# Side-chain changes in a nanobody against a putative transcriptional regulator

The site on this putative transcriptional regulator from Alphaproteobacteria consists largely of alanine and leucine on helices, with glycine in the connecting loops and a few charged residues. With so many short side chains, a binder must find its grip on small nonpolar groups and exposed backbone. All structures and binding outcomes here come from computation, not experiment.

Target sequence: MRLIVRLRAHREAAGLTQAALADAVGVSRKTVNTIENGVFVPSTELALRLAAALGARVEDLFALPPD

Starting nanobody: QVQLQESGGGLVQAGGSLRLSCAASGNISNIWITGWYRQAPGKERELVASILGLGFTAYADSVKGRFTISRDNAKNTVYLQMNSLKPEDTAVYYCAARERYGGSGGRTPGDGNIYWGQGTQVTVSS

In silico complex, binder last:
Amino acid sequence: MRLIVRLRAHREAAGLTQAALADAVGVSRKTVNTIENGVFVPSTELALRLAAALGARVEDLFALPPD
Amino acid sequence: QVQLQESGGGLVQAGGSLRLSCAASGNISNIWITGWYRQAPGKERELVASILGLGFTAYADSVKGRFTISRDNAKNTVYLQMNSLKPEDTAVYYCAARERYGGSGGRTPGDGNIYWGQGTQVTVSS
Repeated sequence: MRLIVRLRAHREAAGLTQAALADAVGVSRKTVNTIENGVFVPSTELALRLAAALGARVEDLFALPPD
Repeated sequence: QVQLQESGGGLVQAGGSLRLSCAASGNISNIWITGWYRQAPGKERELVASILGLGFTAYADSVKGRFTISRDNAKNTVYLQMNSLKPEDTAVYYCAARERYGGSGGRTPGDGNIYWGQGTQVTVSS
């Protein structure tokens, strides 16, 4: 199962660096970077924190492929 | 449609404090992220501090522990309390307010308007 990740576009639209977003939600910059690159799948709690901070729905940030 | 009025800048001695204010007016119902950015001569504009959704806050590493961002929703005003100021904090400080999504009703990030204030000079003498 491959996760589609749109976090970077939402973070950039919010005017945030990876480091600043990471600080806001309580993770390392590396964690944000690996989520954005599709290497690390966030926990449910982290996905909810990211969505809340960015004013997005979780499904705006993360989706499953149709196939 | 959104106007941002910055105030509180000025000249201060190193170690001193200033409080910047950013009052928002106009059609502000779609504004959901407000923050402070700064630009020193010869440098790029950089994030200083931002208030995000549900009250999350983000700070640049260089200001953590010294600067505090806060919001008074009744006055539609965001504040930046700047303590322990250093000469390297000298810059024009800008307030930016960001719409969640564009006016066409889409949910594409980046479609919403970004509103900037005119800037307020902060000068920290050594």

Numbering is sequential along each chain, without an antibody scheme. Every change is in the binder, and each trial is compared with the parent sequence, the best design up to that point.

## Trial 1: W32L and R98Y

Binder W32 in CDR1 rests on target L54 and G55, while R98 in CDR3 contacts target A14 and hydrogen-bonds to its backbone. With W32L and R98Y, the binder likely ranks far below the parent sequence. No reliable pose emerges. Losing the broad indole or the arginine's hydrogen bond could be responsible.

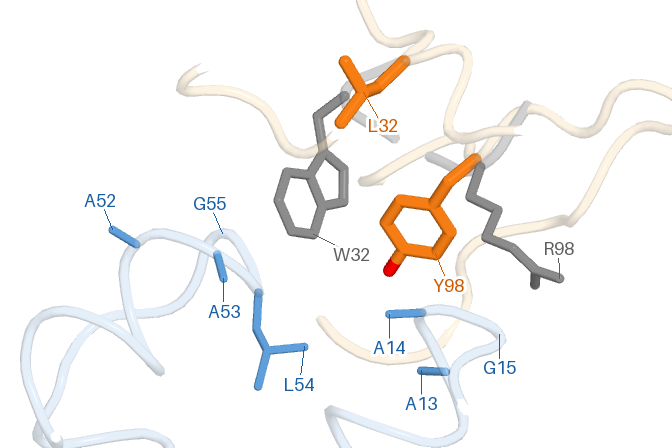
R98Y and W32L superposed near target A14, L54 and G55, with old side chains gray, new ones orange and target residues blue. These views use one predicted model apiece and draw its polar contacts as dashes; the text counts only contacts that most of the models share.

## Trial 2: I33F and L54I

Binder I33 in CDR1 touches target A14, and binder L54 in CDR2 touches target A52. For predicted binding, I33F with L54I is strongly detrimental. The binder's placement becomes uncertain. Both positions remain hydrophobic, suggesting that shape matters at one or both.

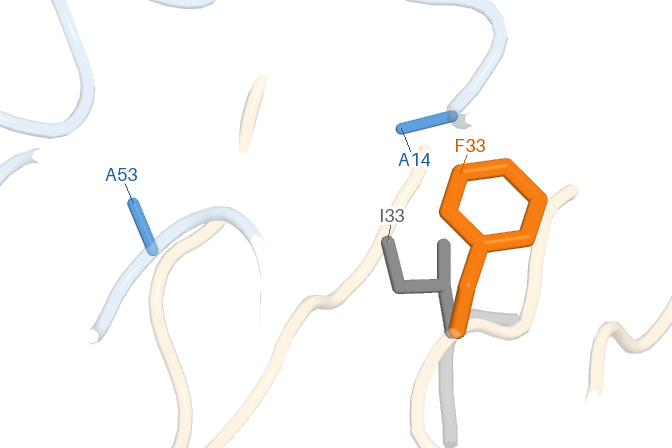
I33F beside target A14 and A53.

## Trial 3: Y59W and P109R

Binder Y59 in CDR2 grazes target D23, and P109 in CDR3 lies against target A9 and H10. All told, the Y59W/P109R variant is predicted to bind much more weakly. Its docking is unresolved. A flexible, charged arginine may suit this helix poorly, though the bulkier tryptophan could also contribute.

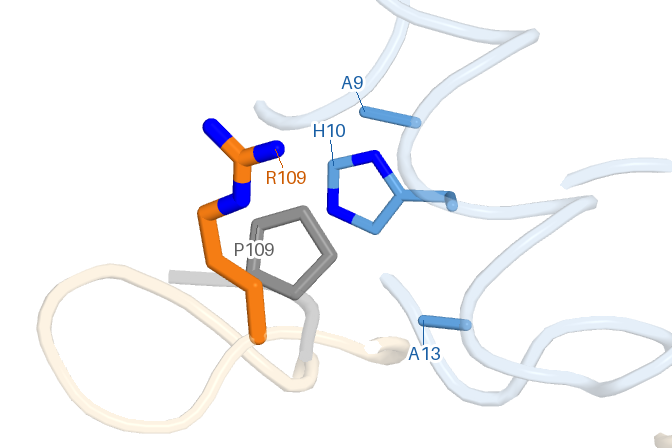
P109R superposed near target A9, H10 and A13.

## Trial 4: L52Q and R98I

Binder L52 in CDR2 nestles against target L16 and A53, and R98 bonds to the backbone of target A14. L52Q and R98I render the binder far less potent in the prediction. No dependable complex results. Glutamine plausibly mismatches a nonpolar patch, and isoleucine has no side-chain hydrogen-bond donor.

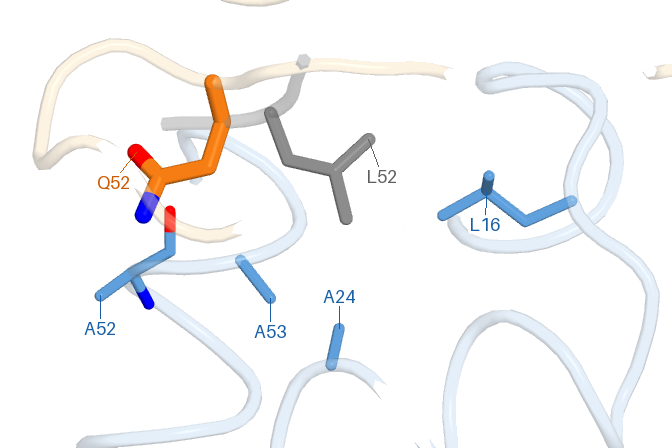
L52Q among target L16, A24, A52 and A53.

## Trial 5: F56A and T57Y

In CDR2, binder F56 covers target A52 and A53, while T57 brushes target D23 and A24. The predicted affinity of F56A/T57Y is decreased relative to the parent sequence. The pose is uncertain, possibly because alanine leaves bare the surface that the ring covered.

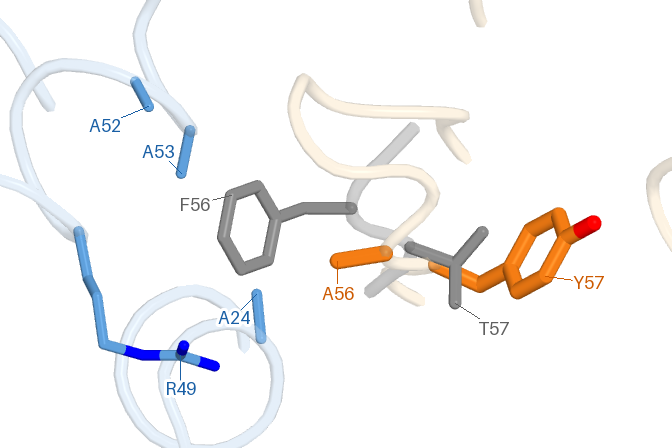
F56A and T57Y near target A24, R49, A52 and A53.

## Trial 6: L54F and R98A

Binder L54 meets target A52, and R98 engages target A14. With L54F and R98A, the binder likely ranks well below the parent sequence. It finds no convincing position. Alanine gives up arginine's reach and hydrogen bonding, while phenylalanine may crowd the target helix.

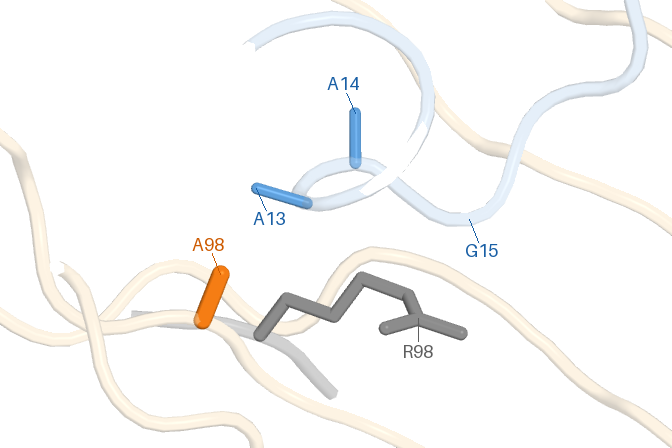
R98A beside target A13, A14 and G15.

## Trial 7: L52I and R98L

Binder L52 contacts target L16 and A53, and R98 contacts target A14. For modelled binding, L52I with R98L is highly detrimental. The complex is poorly defined. Although the first change only moves a branch point, the second again removes a backbone hydrogen bond, a plausible shared cause among the R98 variants.

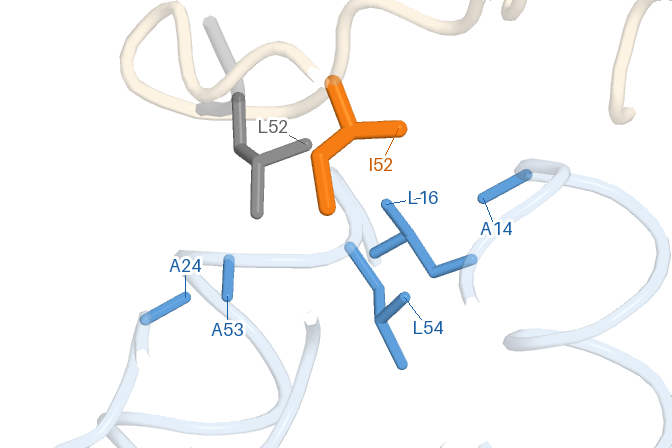
L52I among target A14, L16, A24, A53 and L54.

## Trial 8: G53D and F56I

Binder G53 in CDR2 forms a backbone-to-backbone hydrogen bond with target A53, and F56 lies over target A52 and A53. Overall, the G53D/F56I variant is expected to bind far more weakly. No trustworthy pose is found. So close an approach may leave no room for aspartate, and isoleucine lacks a flat ring.

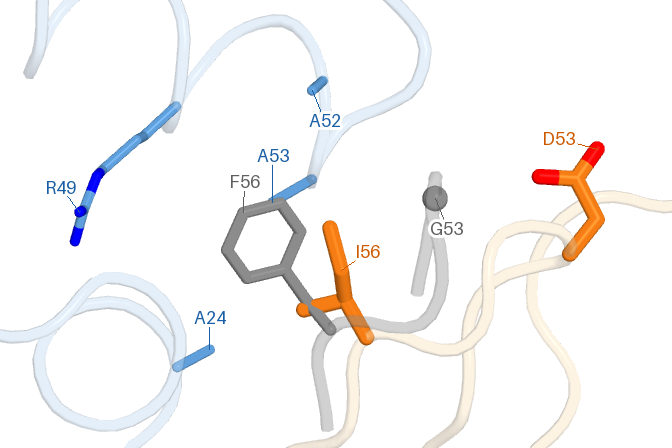
F56I and G53D superposed near target A24, R49, A52 and A53.

## Trial 9: F56I and A58K

Binder F56 rests on target A52 and A53, and A58 in CDR2 faces target A20. F56I and A58K make the binder much less potent by prediction. Its orientation remains unsettled. Besides the lost ring, a long, charged lysine may fit badly where two methyl groups met.

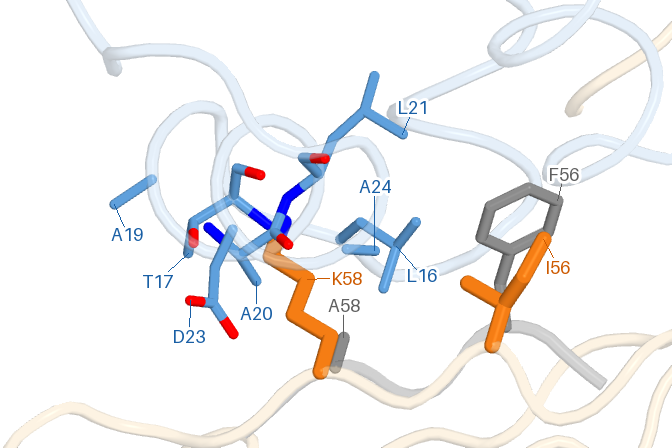
F56I and A58K superposed near target L16, A20, D23 and A24.

## Trial 10: Y101R and P109L

Binder Y101 in CDR3 lightly touches target H10, G55, A56 and D60, while P109 sits on target A9 and H10. Computed affinity for Y101R/P109L falls below that of the parent sequence. No clear binding mode appears. Replacing proline may loosen the loop, though the arginine's effect cannot be separated.

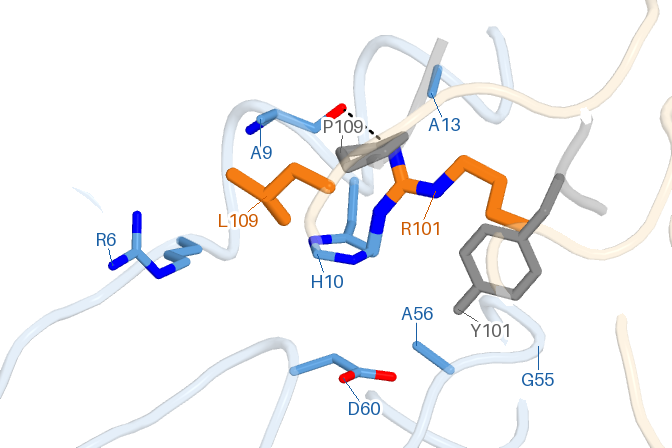
P109L and Y101R near target A9, H10, G55, A56 and D60.

## Trial 11: Y101T and P109L

The same binder residues change, Y101 skimming the target around G55 and P109 meeting target A9 and H10. With Y101T and P109L, the binder likely ranks below the parent sequence.

Binder L109 keeps proline's contacts, but T101 makes no lasting contact. Binder R107 loses its salt bridge to target D60 and its like-charge contact with target R57, suggesting that CDR3 shifts.

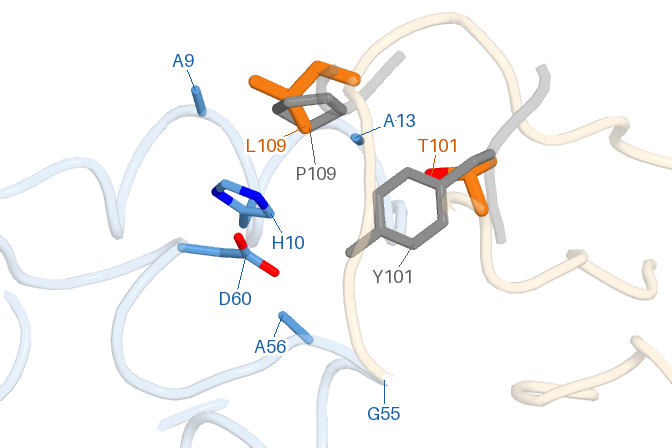
P109L and Y101T near target A9, H10, G55, A56 and D60.

## Trial 12: W32E and T57N

Binder W32 lies on target L54 and G55, and T57 skims target D23 and A24. For predicted binding, W32E with T57N is severely detrimental. The binder cannot be placed reliably. Glutamate is probably a poor substitute for indole against leucine and backbone carbonyls.

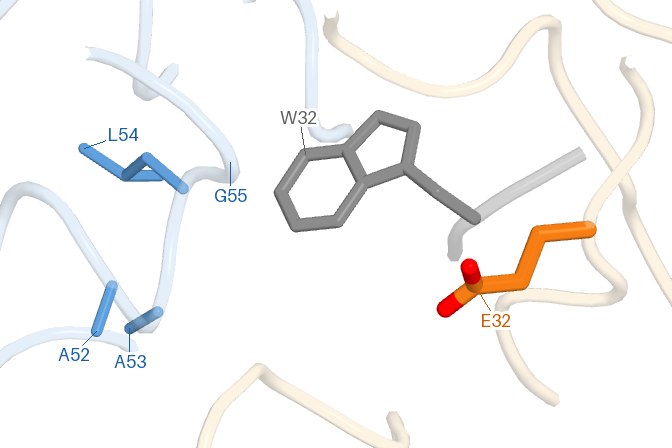
W32E superposed near target A52, A53, L54 and G55.

## Trial 13: R98K and R107Y

In CDR3, binder R98 bonds to the backbone of target A14, while R107 pairs with target D60 and lies against target R57. Taken together, R98K and R107Y are predicted to weaken binding. The pose is again doubtful. Lysine keeps the charge but perhaps not the bonding geometry, and tyrosine cannot form the salt bridge.

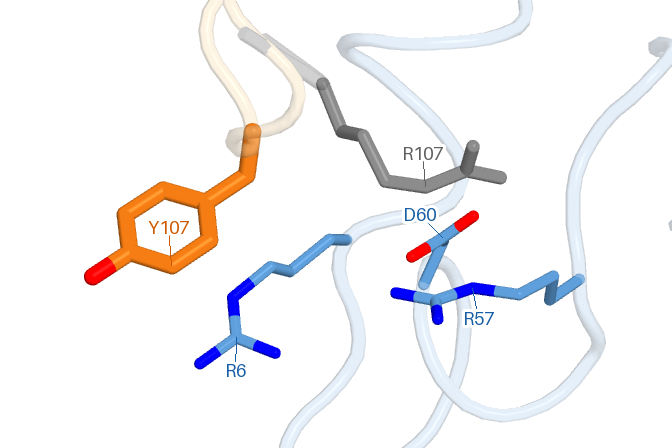
R107Y superposed near target R6, R57 and D60.

## Trial 14: G102S and G112V

Neither binder G102 nor G112, both in CDR3, touches the target consistently. G102S and G112V render the binder far more potent in the prediction, and both enter the parent sequence.

The new side chains also make no persistent contact. Elsewhere, binder W32 gains a hydrogen bond to the backbone of target A52 and leaves target L54, which binder I33 now meets in place of target A14. Binder R98 gains contact with target A13, and K64 stops packing against target D23. Replacing glycines may restrict CDR3 and settle the interface indirectly, but neither change is tested alone.

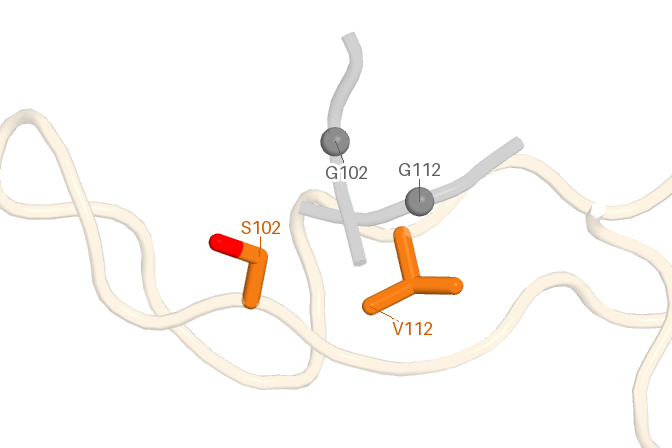
G102S and G112V in superposition, with no target residue close enough to draw.

## Trial 15: I28T and T57I

Binder I28 in CDR1 has no regular target contact, and T57 grazes target A24. Predicted affinity for I28T/T57I is increased relative to the parent sequence, and both changes carry forward.

Binder T28 stays off the target and I57 still only grazes target A24, but neighboring binder F56 gains contact with target V25. A subtle CDR2 adjustment is possible, though the contacts do not establish the cause.

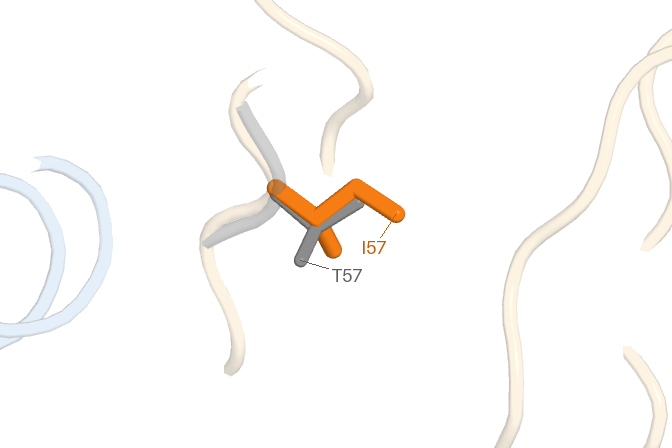
T57I, with no target residue close enough to draw.

## Trial 16: W32M and A58Y

Binder W32 now bonds to the backbone of target A52 and rests on target G55, while A58 meets target A20. With W32M and A58Y, the binder likely ranks far below the parent sequence.

Binder M32 retains target G55 but loses the hydrogen bond, and Y58 still meets target A20. In the binder framework, Y37 loses its bond to the backbone of target A14 and its contact with target G15, and L47 leaves target L16. Tyrosine's bulk may push the framework away, compounding the loss of the indole donor.

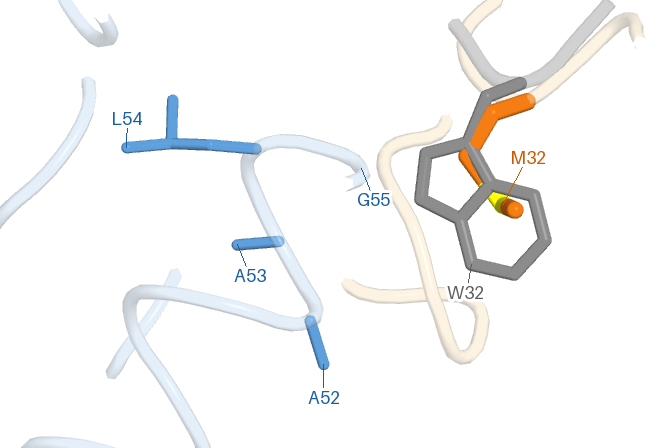
W32M beside target A52, A53, L54 and G55.

## Trial 17: Y101L and I114T

Binder Y101 now contacts target H10, A56 and D60 and shares a backbone hydrogen bond with target G55. Binder I114 in CDR3 brushes target A13. For predicted binding, Y101L with I114T is roughly neutral, and the parent sequence stands.

Binder L101 keeps all of this except target H10, and T114 still brushes target A13. Binder P109 gains contact with that alanine while R98 loses its bond to the alanine's backbone. The ring at 101 appears dispensable, perhaps because the hydrogen bond uses the main chain.

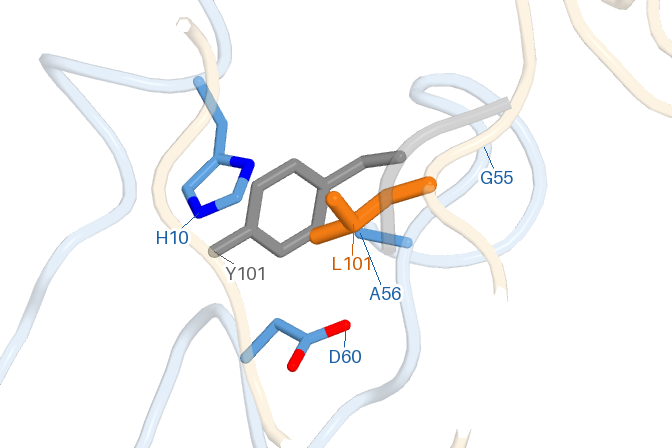
Y101L among target H10, G55, A56 and D60.

## The resulting design

The best design carries I28T, T57I, G102S and G112V. It has a confidently modelled interface and is predicted to bind far better than the starting nanobody.

Final sequence: QVQLQESGGGLVQAGGSLRLSCAASGNTSNIWITGWYRQAPGKERELVASILGLGFIAYADSVKGRFTISRDNAKNTVYLQMNSLKPEDTAVYYCAARERYSGSGGRTPGDVNIYWGQGTQVTVSS

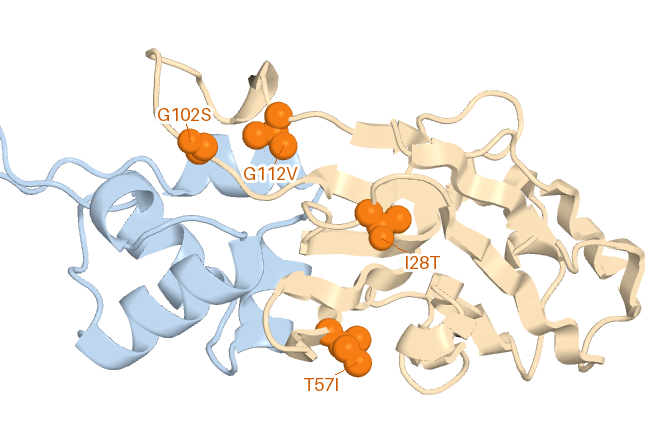
The final complex, with the target pale blue, the binder pale orange and side chains differing from the start as orange spheres.

## What the target wants from a binder

The predictions favor close nonpolar packing combined with hydrogen bonds to the target backbone. Binder I33, L47, L52, L54, F56 and P109 supply much of the packing. Binder W32, Y37 and R98 donate to the backbone of target A52, A14 and A13, respectively, while binder G53 and Y101 bond through their own backbones. Binder K64 adds a salt bridge to target D23.

The favored binder keeps tryptophan at 32, arginine at 98, an aromatic ring at 56, proline at 109 and small residues at 53 and 58. Position 101 appears to accept leucine as well as tyrosine. The predictions argue against adding charge to the nonpolar contacts or reshaping their side chains, though the paired changes leave individual effects uncertain. The gains come from positions with little or no target contact, above all from replacing the CDR3 glycines at 102 and 112 together.